# Reading the interface of a glyoxalase minibinder

The target is a glyoxalase from Flavobacterium.

Target sequence: MNTRDTFLLEFRGQAIGSVTTDSSSEESFQNEVLRPILKLQNDLFIAAFNSYIEKNKVEFTAKTMEAKLAVIDNALQKDVKFRNTLRGAVIGLFTTDEYSIYAENDSNINKRMMSMLAERLKSQIQLFDN

Starting minibinder sequence: RLSIDDSVQNLEFKAEVLKRSGANDPELSKKFADLLSEAEKIAKRLEASGGGSGSDSEEVEEFYSLVNQITEVFNLLL

Backbone model:
């Protein structure tokens, strides 16, 4: 294992959630790879969304809760540039072996990754002020 | 800051997210649940006083202090 991948595994920390011999490959990838990365990158994602709403002049604070949730969903689903930026921030912390697993199932992993990211931003919605 | 009603809605959403997150820390999970219960009781009392927004500023600030504590525990569990 190369120096970069060794560092990334140490830096990201341990699996979050259950990983047993009965876990599916998708559940194992989620818990060993995605959850630690999303936790590590949390403050970056908060900063990125705050920058997004400022740059796009979104009057976020004034919106209803329903409208706020929709802004988050639209940013992650319909804004290709923003979505790819955040996706890249996650994938950039994969080891090379993890990228090979991802490449074989990227459509499903991308969908799960963006769903988890949307939940994470929505769960911290009180941090967004513009 | 979010309104009290919106804050409660979001705290309940945080609880649902934790159920799906796979986090396994019983002590922090109990702390989250206890703080949430306390915040919900305060919110219910404030609602019952007819939205007496100026009459109990101490209890409103206690509510938002609990929201902050719950958020800190959530970030450790998430």
């Amino acid at each position: 294992m190369n120096t970069r991948d060794t560092f990334l595994l140490e830096f990201r920390g341990q699996a979050i959630g259950s990983v047993t011999t009965d876990s599916s490959s998708e559940e194992s990838f989620q818990n060993e790879v995605l959850r630690p990365i999303l936790k590590l990158q949390n403050d970056l994602f908060i900063a990125a969304f705050n920058s997004y709403i400022e740059k796009n002049k979104v009057e976020f604070t004034a919106k209803t809760m329903e409208a706020k949730l929709a802004v988050i969903d639209n940013a992650l689903q319909k804004d290709v540039k923003f979505r790819n930026t955040l996706r890249g921030a996650v994938i950039g912390l994969f080891t090379t072996d993890e990228y090979s697993i991802y490449a074989e199932n990227d459509s499903n992993i991308n969908k799960r990754m963006m769903s988890m990211l949307a939940e994470r931003l929505k769960s911290q919605i009180q941090l967004f002020d513009n | 800051r979010l309104s009290i009603d919106d804050s409660v809605q979001n705290l309940e959403f945080k609880a649902e997210v934790l159920k799906r997150s796979g986090a396994n820390d019983p002590e922090l999970s109990k702390k989250f649940a206890d703080l949430l219960s306390e915040a919900e009781k305060i919110a219910k009392r404030l609602e019952a006083s007819g939205g007496g927004s100026g009459s109990d500023s101490e209890e409103v600030e206690e509510f938002y202090s609990l929201v902050n504590q719950i958020t800190e525990v959530f970030n450790l569990l998430l």

All structures and outcomes here are computed predictions, not laboratory measurements.

## The binder's C-terminal end

The backbone of binder residue L76, in helix 3, hydrogen-bonds to target K39. Is the L76E design predicted to be a poorer binder than the starting design?

No, it is predicted to be equivalent. E76 makes the same bond, which probably tolerates the swap because it uses the backbone. The starting design remains the template, meaning the best design so far, on which each mutation is made. Only an improvement replaces it.

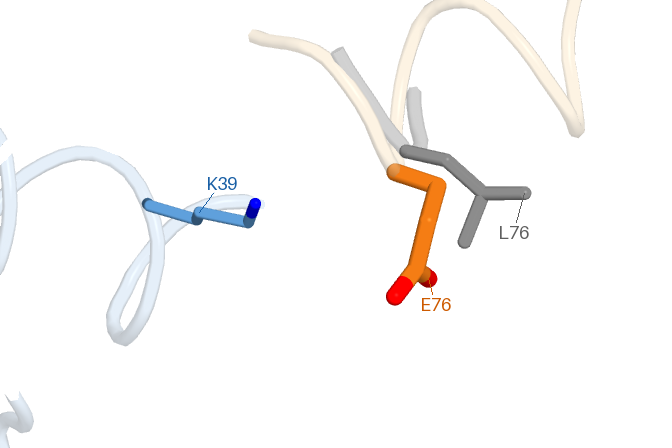
L76E beside target K39, with the old side chain in gray, the new one in orange and the target in blue. Here and below, any dashes link polar atoms that lie close in one sampled model; the text follows the consensus of the predictions, so the two can differ.

The binder's terminal L78 rests against target R120 and hydrogen-bonds to it through the backbone. Does L78D represent an improvement in predicted binding?

No, a regression. D78 forms a salt bridge with R120 in place of the packing and backbone bond. Hydrogen bonds from binder K14 to target Q126 and binder R20 to target R35 also disappear. The new charge pair apparently cannot repay these losses.

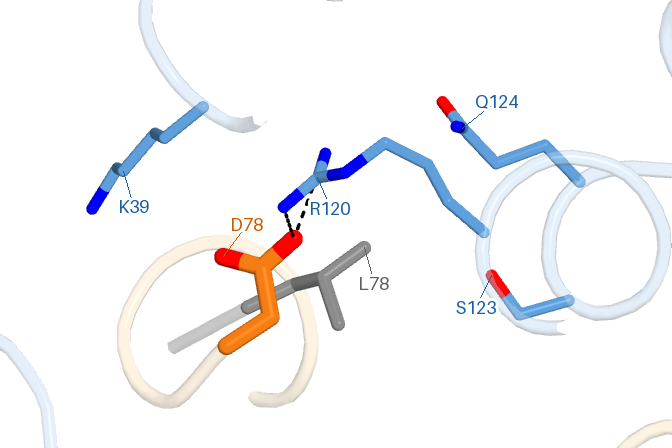
L78D among target K39, R120, S123 and Q124.

## Helix 1 and the surface around target S123

Binder F13, in helix 1, lies against target K122 and S123. F13A: keep or toss, binding-wise?

Toss; predicted binding worsens sharply. The binder can no longer be placed reliably on the target. Alanine's methyl group is probably too small to cover the surface that the ring did.

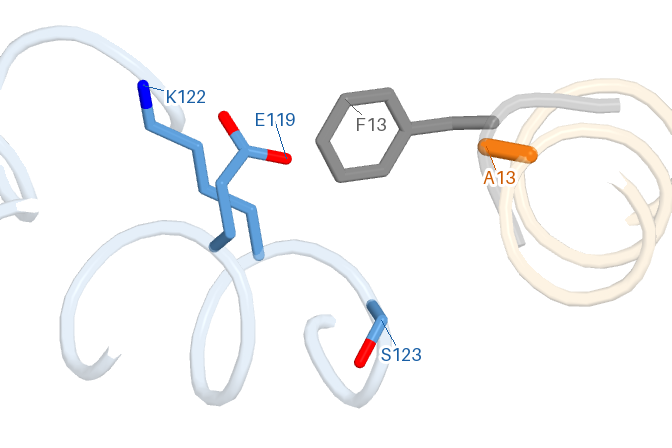
F13A with target E119, K122 and S123.

Binder K14 presses against target S123 and hydrogen-bonds to its backbone and to target Q126. If K14L were made, would binding be expected to suffer?

Yes, severely. No dependable bound arrangement emerges. Leucine offers a hydrocarbon surface but no side-chain hydrogen bonds, which suggests that this site needs lysine's polar tip.

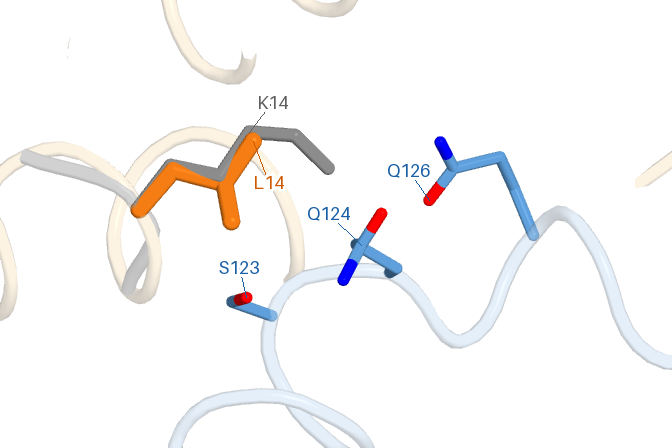
K14L, laid onto the template's pose, with target S123, Q124 and Q126.

F13Y adds a hydroxyl to the binder ring that covers target K122 and S123. Is this design a poorer predicted binder than the template?

No, it is about equal, so F13 stays. Y13 covers the same residues, while binder L2 gains contact with target K68 and binder F74 with target Q124. The aromatic ring seems to be what matters.

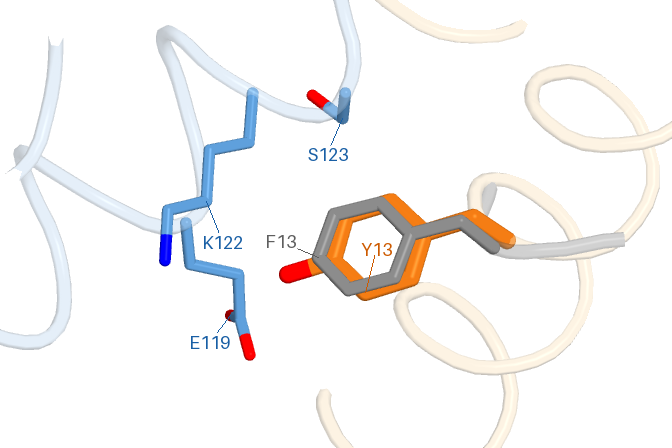
F13Y beside target E119, K122 and S123.

Binder R20 forms a salt bridge with target E119, and its backbone hydrogen-bonds to target R35. Does R20N represent an improvement?

No; predicted binding is neither better nor worse. N20 loses both interactions and only grazes R35, so they appear to contribute little. Salt bridges can be worth less than they look, because water also stabilizes the separated charges.

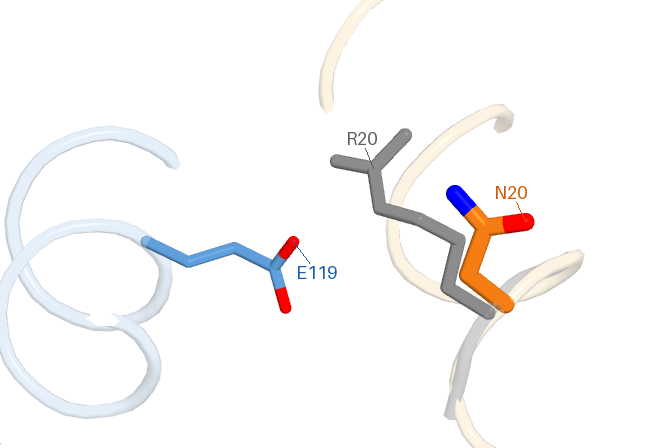
R20N with target E119.

K14Q puts a neutral amide where the binder's lysine bonds to target Q126 and the S123 backbone. Keep or toss?

Toss; modelled binding is far worse. Q14 preserves the packing and hydrogen bond at S123 but misses Q126. Elsewhere, binder N75 gains a bond to target Q124 and binder R20 loses its bond to target R35. Polarity alone seems insufficient, so lysine's reach or charge probably matters.

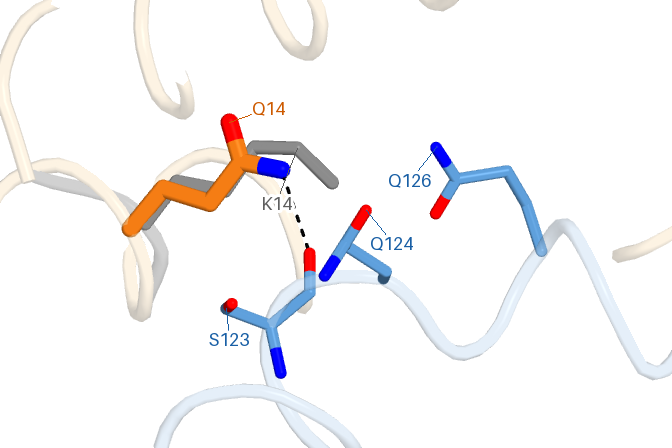
K14Q near target S123, Q124 and Q126.

## Helix 1 and the binder's loops

L78Y puts an aromatic ring in place of the binder's terminal leucine, which contacts target R120. Would predicted binding suffer?

No, it would hold steady. Y78 lies against target R35, E119 and R120, hydrogen-bonding to E119 and, through its backbone, to R35. Binder T71 and N75 gain contacts too, but binder K14, R20 and L76 lose their bonds to target Q126, R35 and K39, respectively. Gains and losses may cancel, and the template is unchanged.

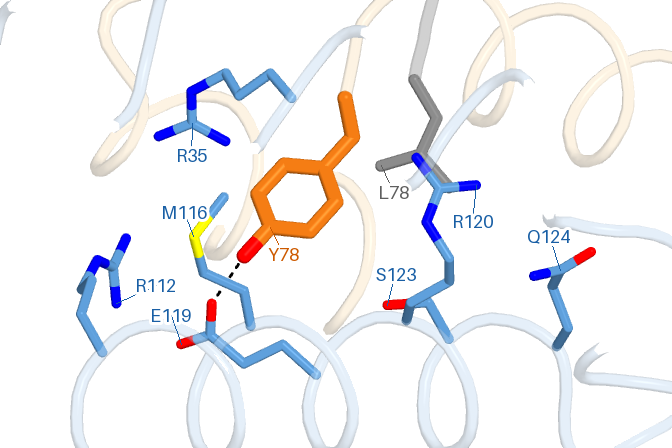
L78Y with target residues including R35, E119, R120 and Q124.

F13Q replaces the binder's ring over target K122 and S123 with a flexible polar chain. Is this design expected to be a poorer binder?

Yes, a much poorer one. Q13 still meets K122 but leaves S123, and a new contact between binder L2 and target D129 does not compensate. Taken with alanine and tyrosine, this points to a need for a broad aromatic face.

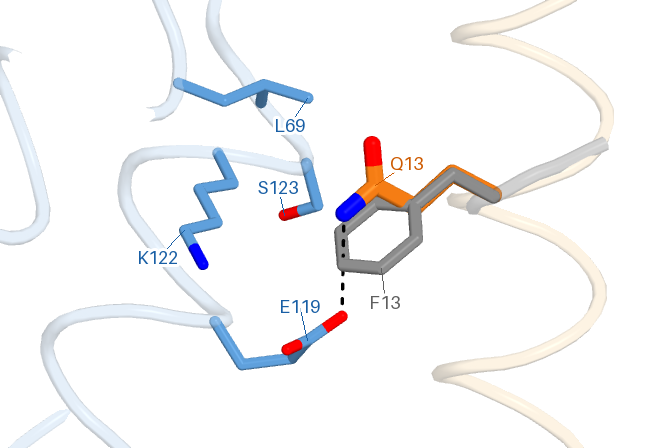
F13Q among target L69, E119, K122 and S123.

Binder G22 sits in a loop and only brushes target G17. Does G22D represent an improvement?

No; computed binding is about the same, so glycine stays. D22 hydrogen-bonds to target S18. Binder L2 and N75 pick up target K68 and Q124, while binder R20 loses its bond to target R35. A new hydrogen bond at this fringe may do little more than replace one to water.

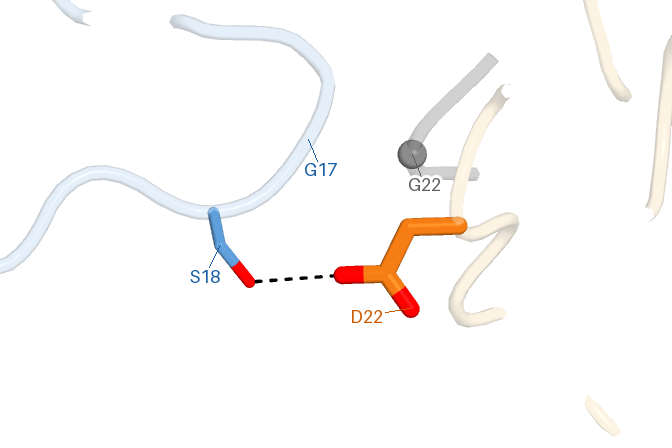
G22D beside target G17 and S18.

Binder D6, early in helix 1, rests against target M65. D6F: keep or toss?

Toss; predicted binding falls steeply, and the binder has no trustworthy position on the target. Phenylalanine often pairs well with methionine, but here it may be too bulky, or aspartate may help stabilize the start of the helix. Without a reliable structure, the cause stays open.

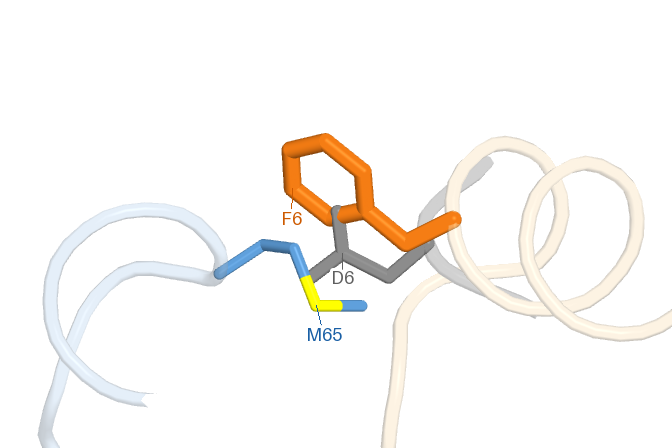
D6F next to target M65.

L78I moves the branch point of the binder side chain that leans on target R120. If this mutation were made, would binding suffer?

No, predicted binding would actually improve, and this design becomes the template. I78 keeps the backbone bond to R120 but not the packing. Binder N75 gains a hydrogen bond to target Q124, and binder R20 loses its bond to target R35. Those shifts at N75 and R20 also occur in designs that do not improve, so the contacts leave the gain unexplained.

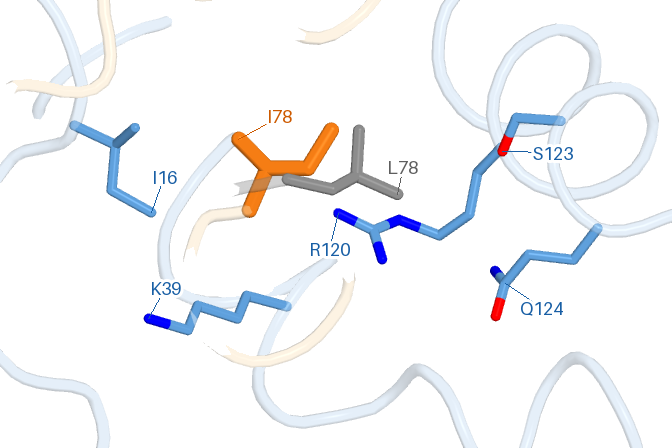
L78I among target I16, K39, R120, S123 and Q124.

With I78 in place, binder K14 still bonds to target Q126 and the S123 backbone. Is a K14Q design a poorer binder than this new template?

Yes, it is predicted to be poorer. Q14 again holds S123 without bonding to Q126, and binder F13 adds contact with target E119. A loss on both templates strengthens the inference that lysine's length or charge is needed.

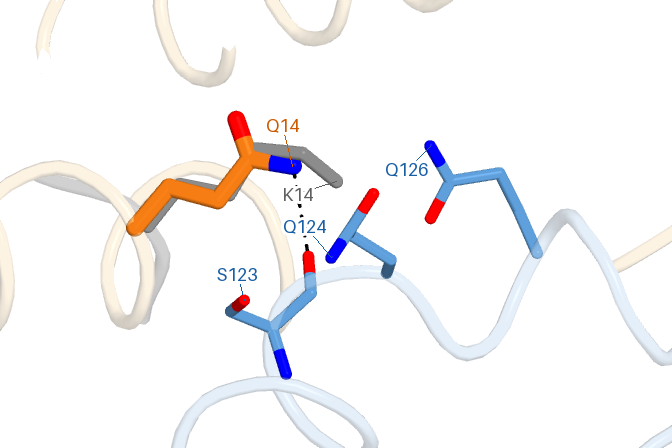
K14Q with target S123, Q124 and Q126.

G22W puts the largest side chain where the binder's loop glycine skims target G17. Does it represent an improvement?

No, a large predicted regression. W22 makes a backbone-to-backbone hydrogen bond with target S18, and binder F13 and I78 gain packing against target E119 and R120. However, binder K14 and N75 lose their bonds to target Q126 and Q124. Since aspartate is tolerated here, bulk that shifts the binder is a likelier cause than the loss of glycine itself.

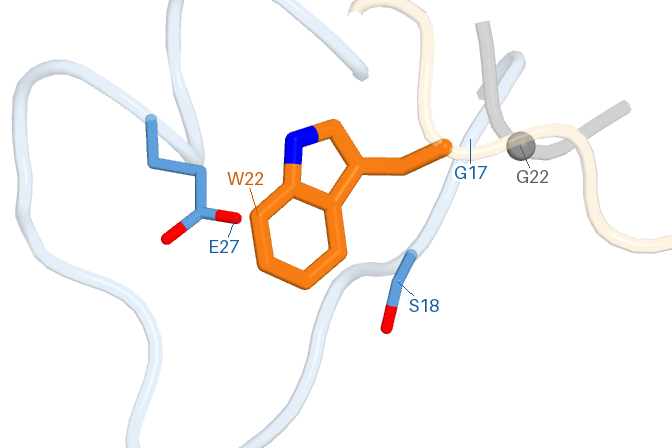
G22W near target G17, S18 and E27.

## Along helix 3

Binder L77 makes only glancing contact with target I16 and K39. L77M: keep or toss, binding-wise?

Either. Predicted binding is essentially unaffected, and the template retains leucine. M77 touches the same residues just as lightly, suggesting that a hydrophobic chain of similar size can do the same job.

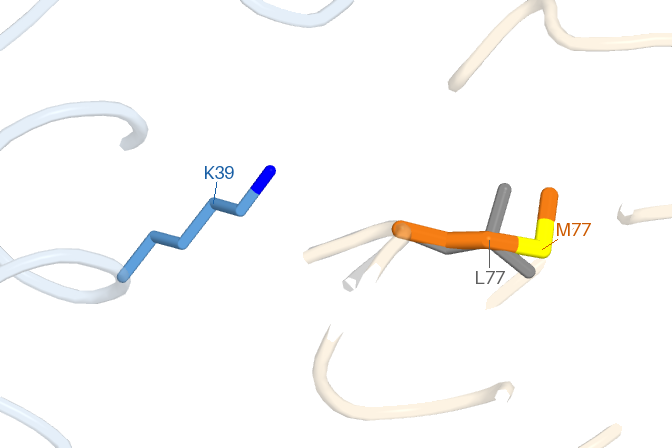
L77M beside target K39.

L77N places a short polar chain at that same binder position, where leucine grazes target I16 and K39. Would binding be expected to suffer?

Yes, greatly. N77 has no consistent contact with the target. Binder K14 and T71 lose their bonds to target Q126, and binder N75 its bond to target Q124, although binder Q9 now meets target M65. Such widespread changes suggest that a hydrophobic residue here helps position helix 3.

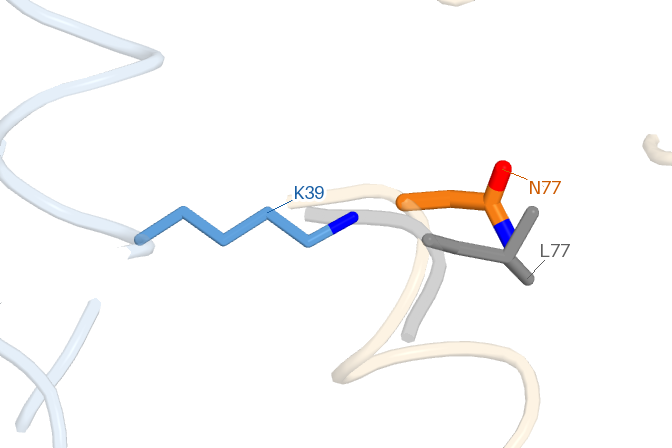
L77N with target K39.

Binder T71 hydrogen-bonds to target Q126. Is the T71L design a poorer predicted binder than the template?

Yes, it is poorer. L71 nestles against target Q126 and L127, but its side chain cannot hydrogen-bond, and binder N75 loses its bond to target Q124. Binder I78 gains packing against target R120 and Q124, and binder R20 regains its bond to target R35. These additions apparently do not replace threonine's hydroxyl beside a polar amide.

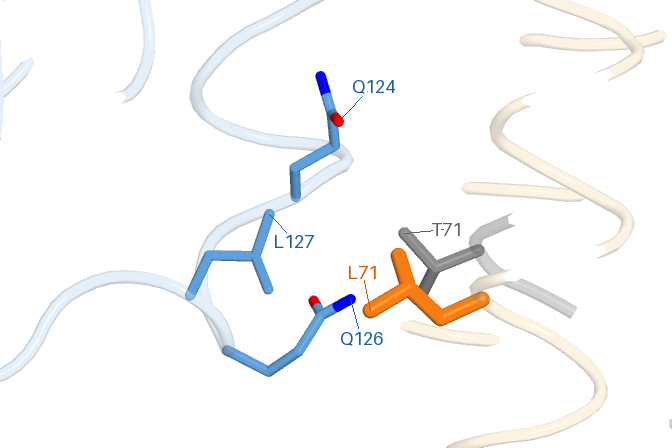
T71L among target Q124, Q126 and L127.

In the template, binder N75 hydrogen-bonds to target Q124. Does N75T represent an improvement?

Yes, a predicted improvement, and the mutation is carried forward. T75 gives up that bond and only lightly touches target K39, N42 and Q124. The contacts do not account for the gain, though a compact side chain with less polar surface might be easier to accommodate.

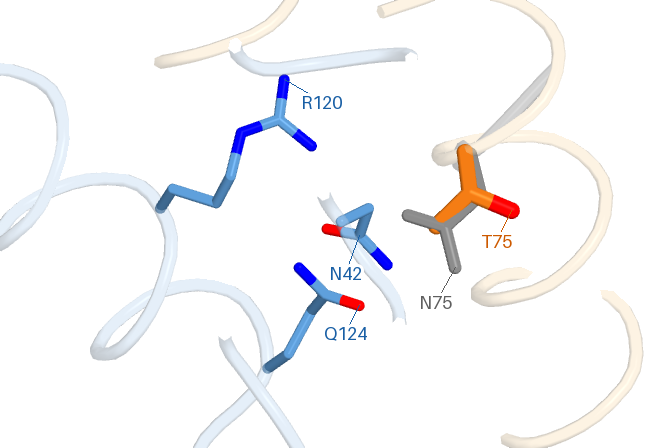
N75T near target N42, R120 and Q124.

## The whole interface

The best design overall combines L78I and N75T, and is predicted to bind far better than the starting design, with a confidently modelled interface.

Final sequence: RLSIDDSVQNLEFKAEVLKRSGANDPELSKKFADLLSEAEKIAKRLEASGGGSGSDSEEVEEFYSLVNQITEVFTLLI

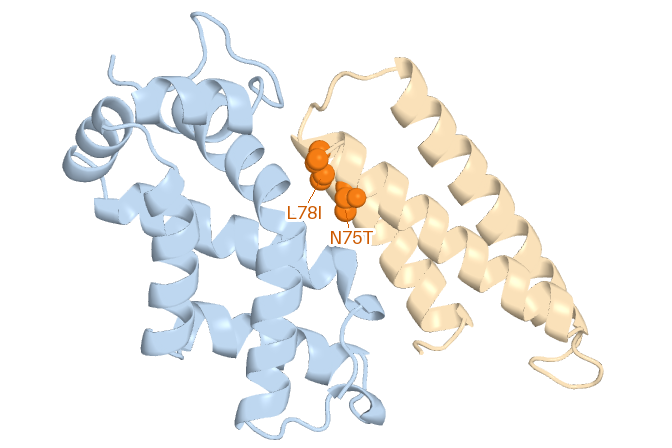
The final complex, with the target in pale blue, the binder in pale orange and the side chains introduced by N75T and L78I as orange spheres.

The predictions favor a binder anchored on the target's helical stretch from K122 to Q126. Binder position 13 needs an aromatic ring, phenylalanine or tyrosine, over target K122 and S123. Position 14 does best with lysine, linking the target's S123 backbone and Q126, and position 71 with threonine, also bonded to Q126. Binder L2, N10, V17, V67 and F74 add contacts, but their preferences are untested.

Near the binder's C-terminus, the predictions favor threonine at 75, leucine or methionine at 77 and isoleucine at 78. Positions 20 and 76 tolerate the mutations tried, and position 22 accepts aspartate.

They argue against removing the ring at 13, swapping K14 for leucine or glutamine, and placing large aromatics at 6 or 22, leucine at 71, asparagine at 77 or aspartate at 78. Extra contacts alone are a poor guide to predicted binding on this target.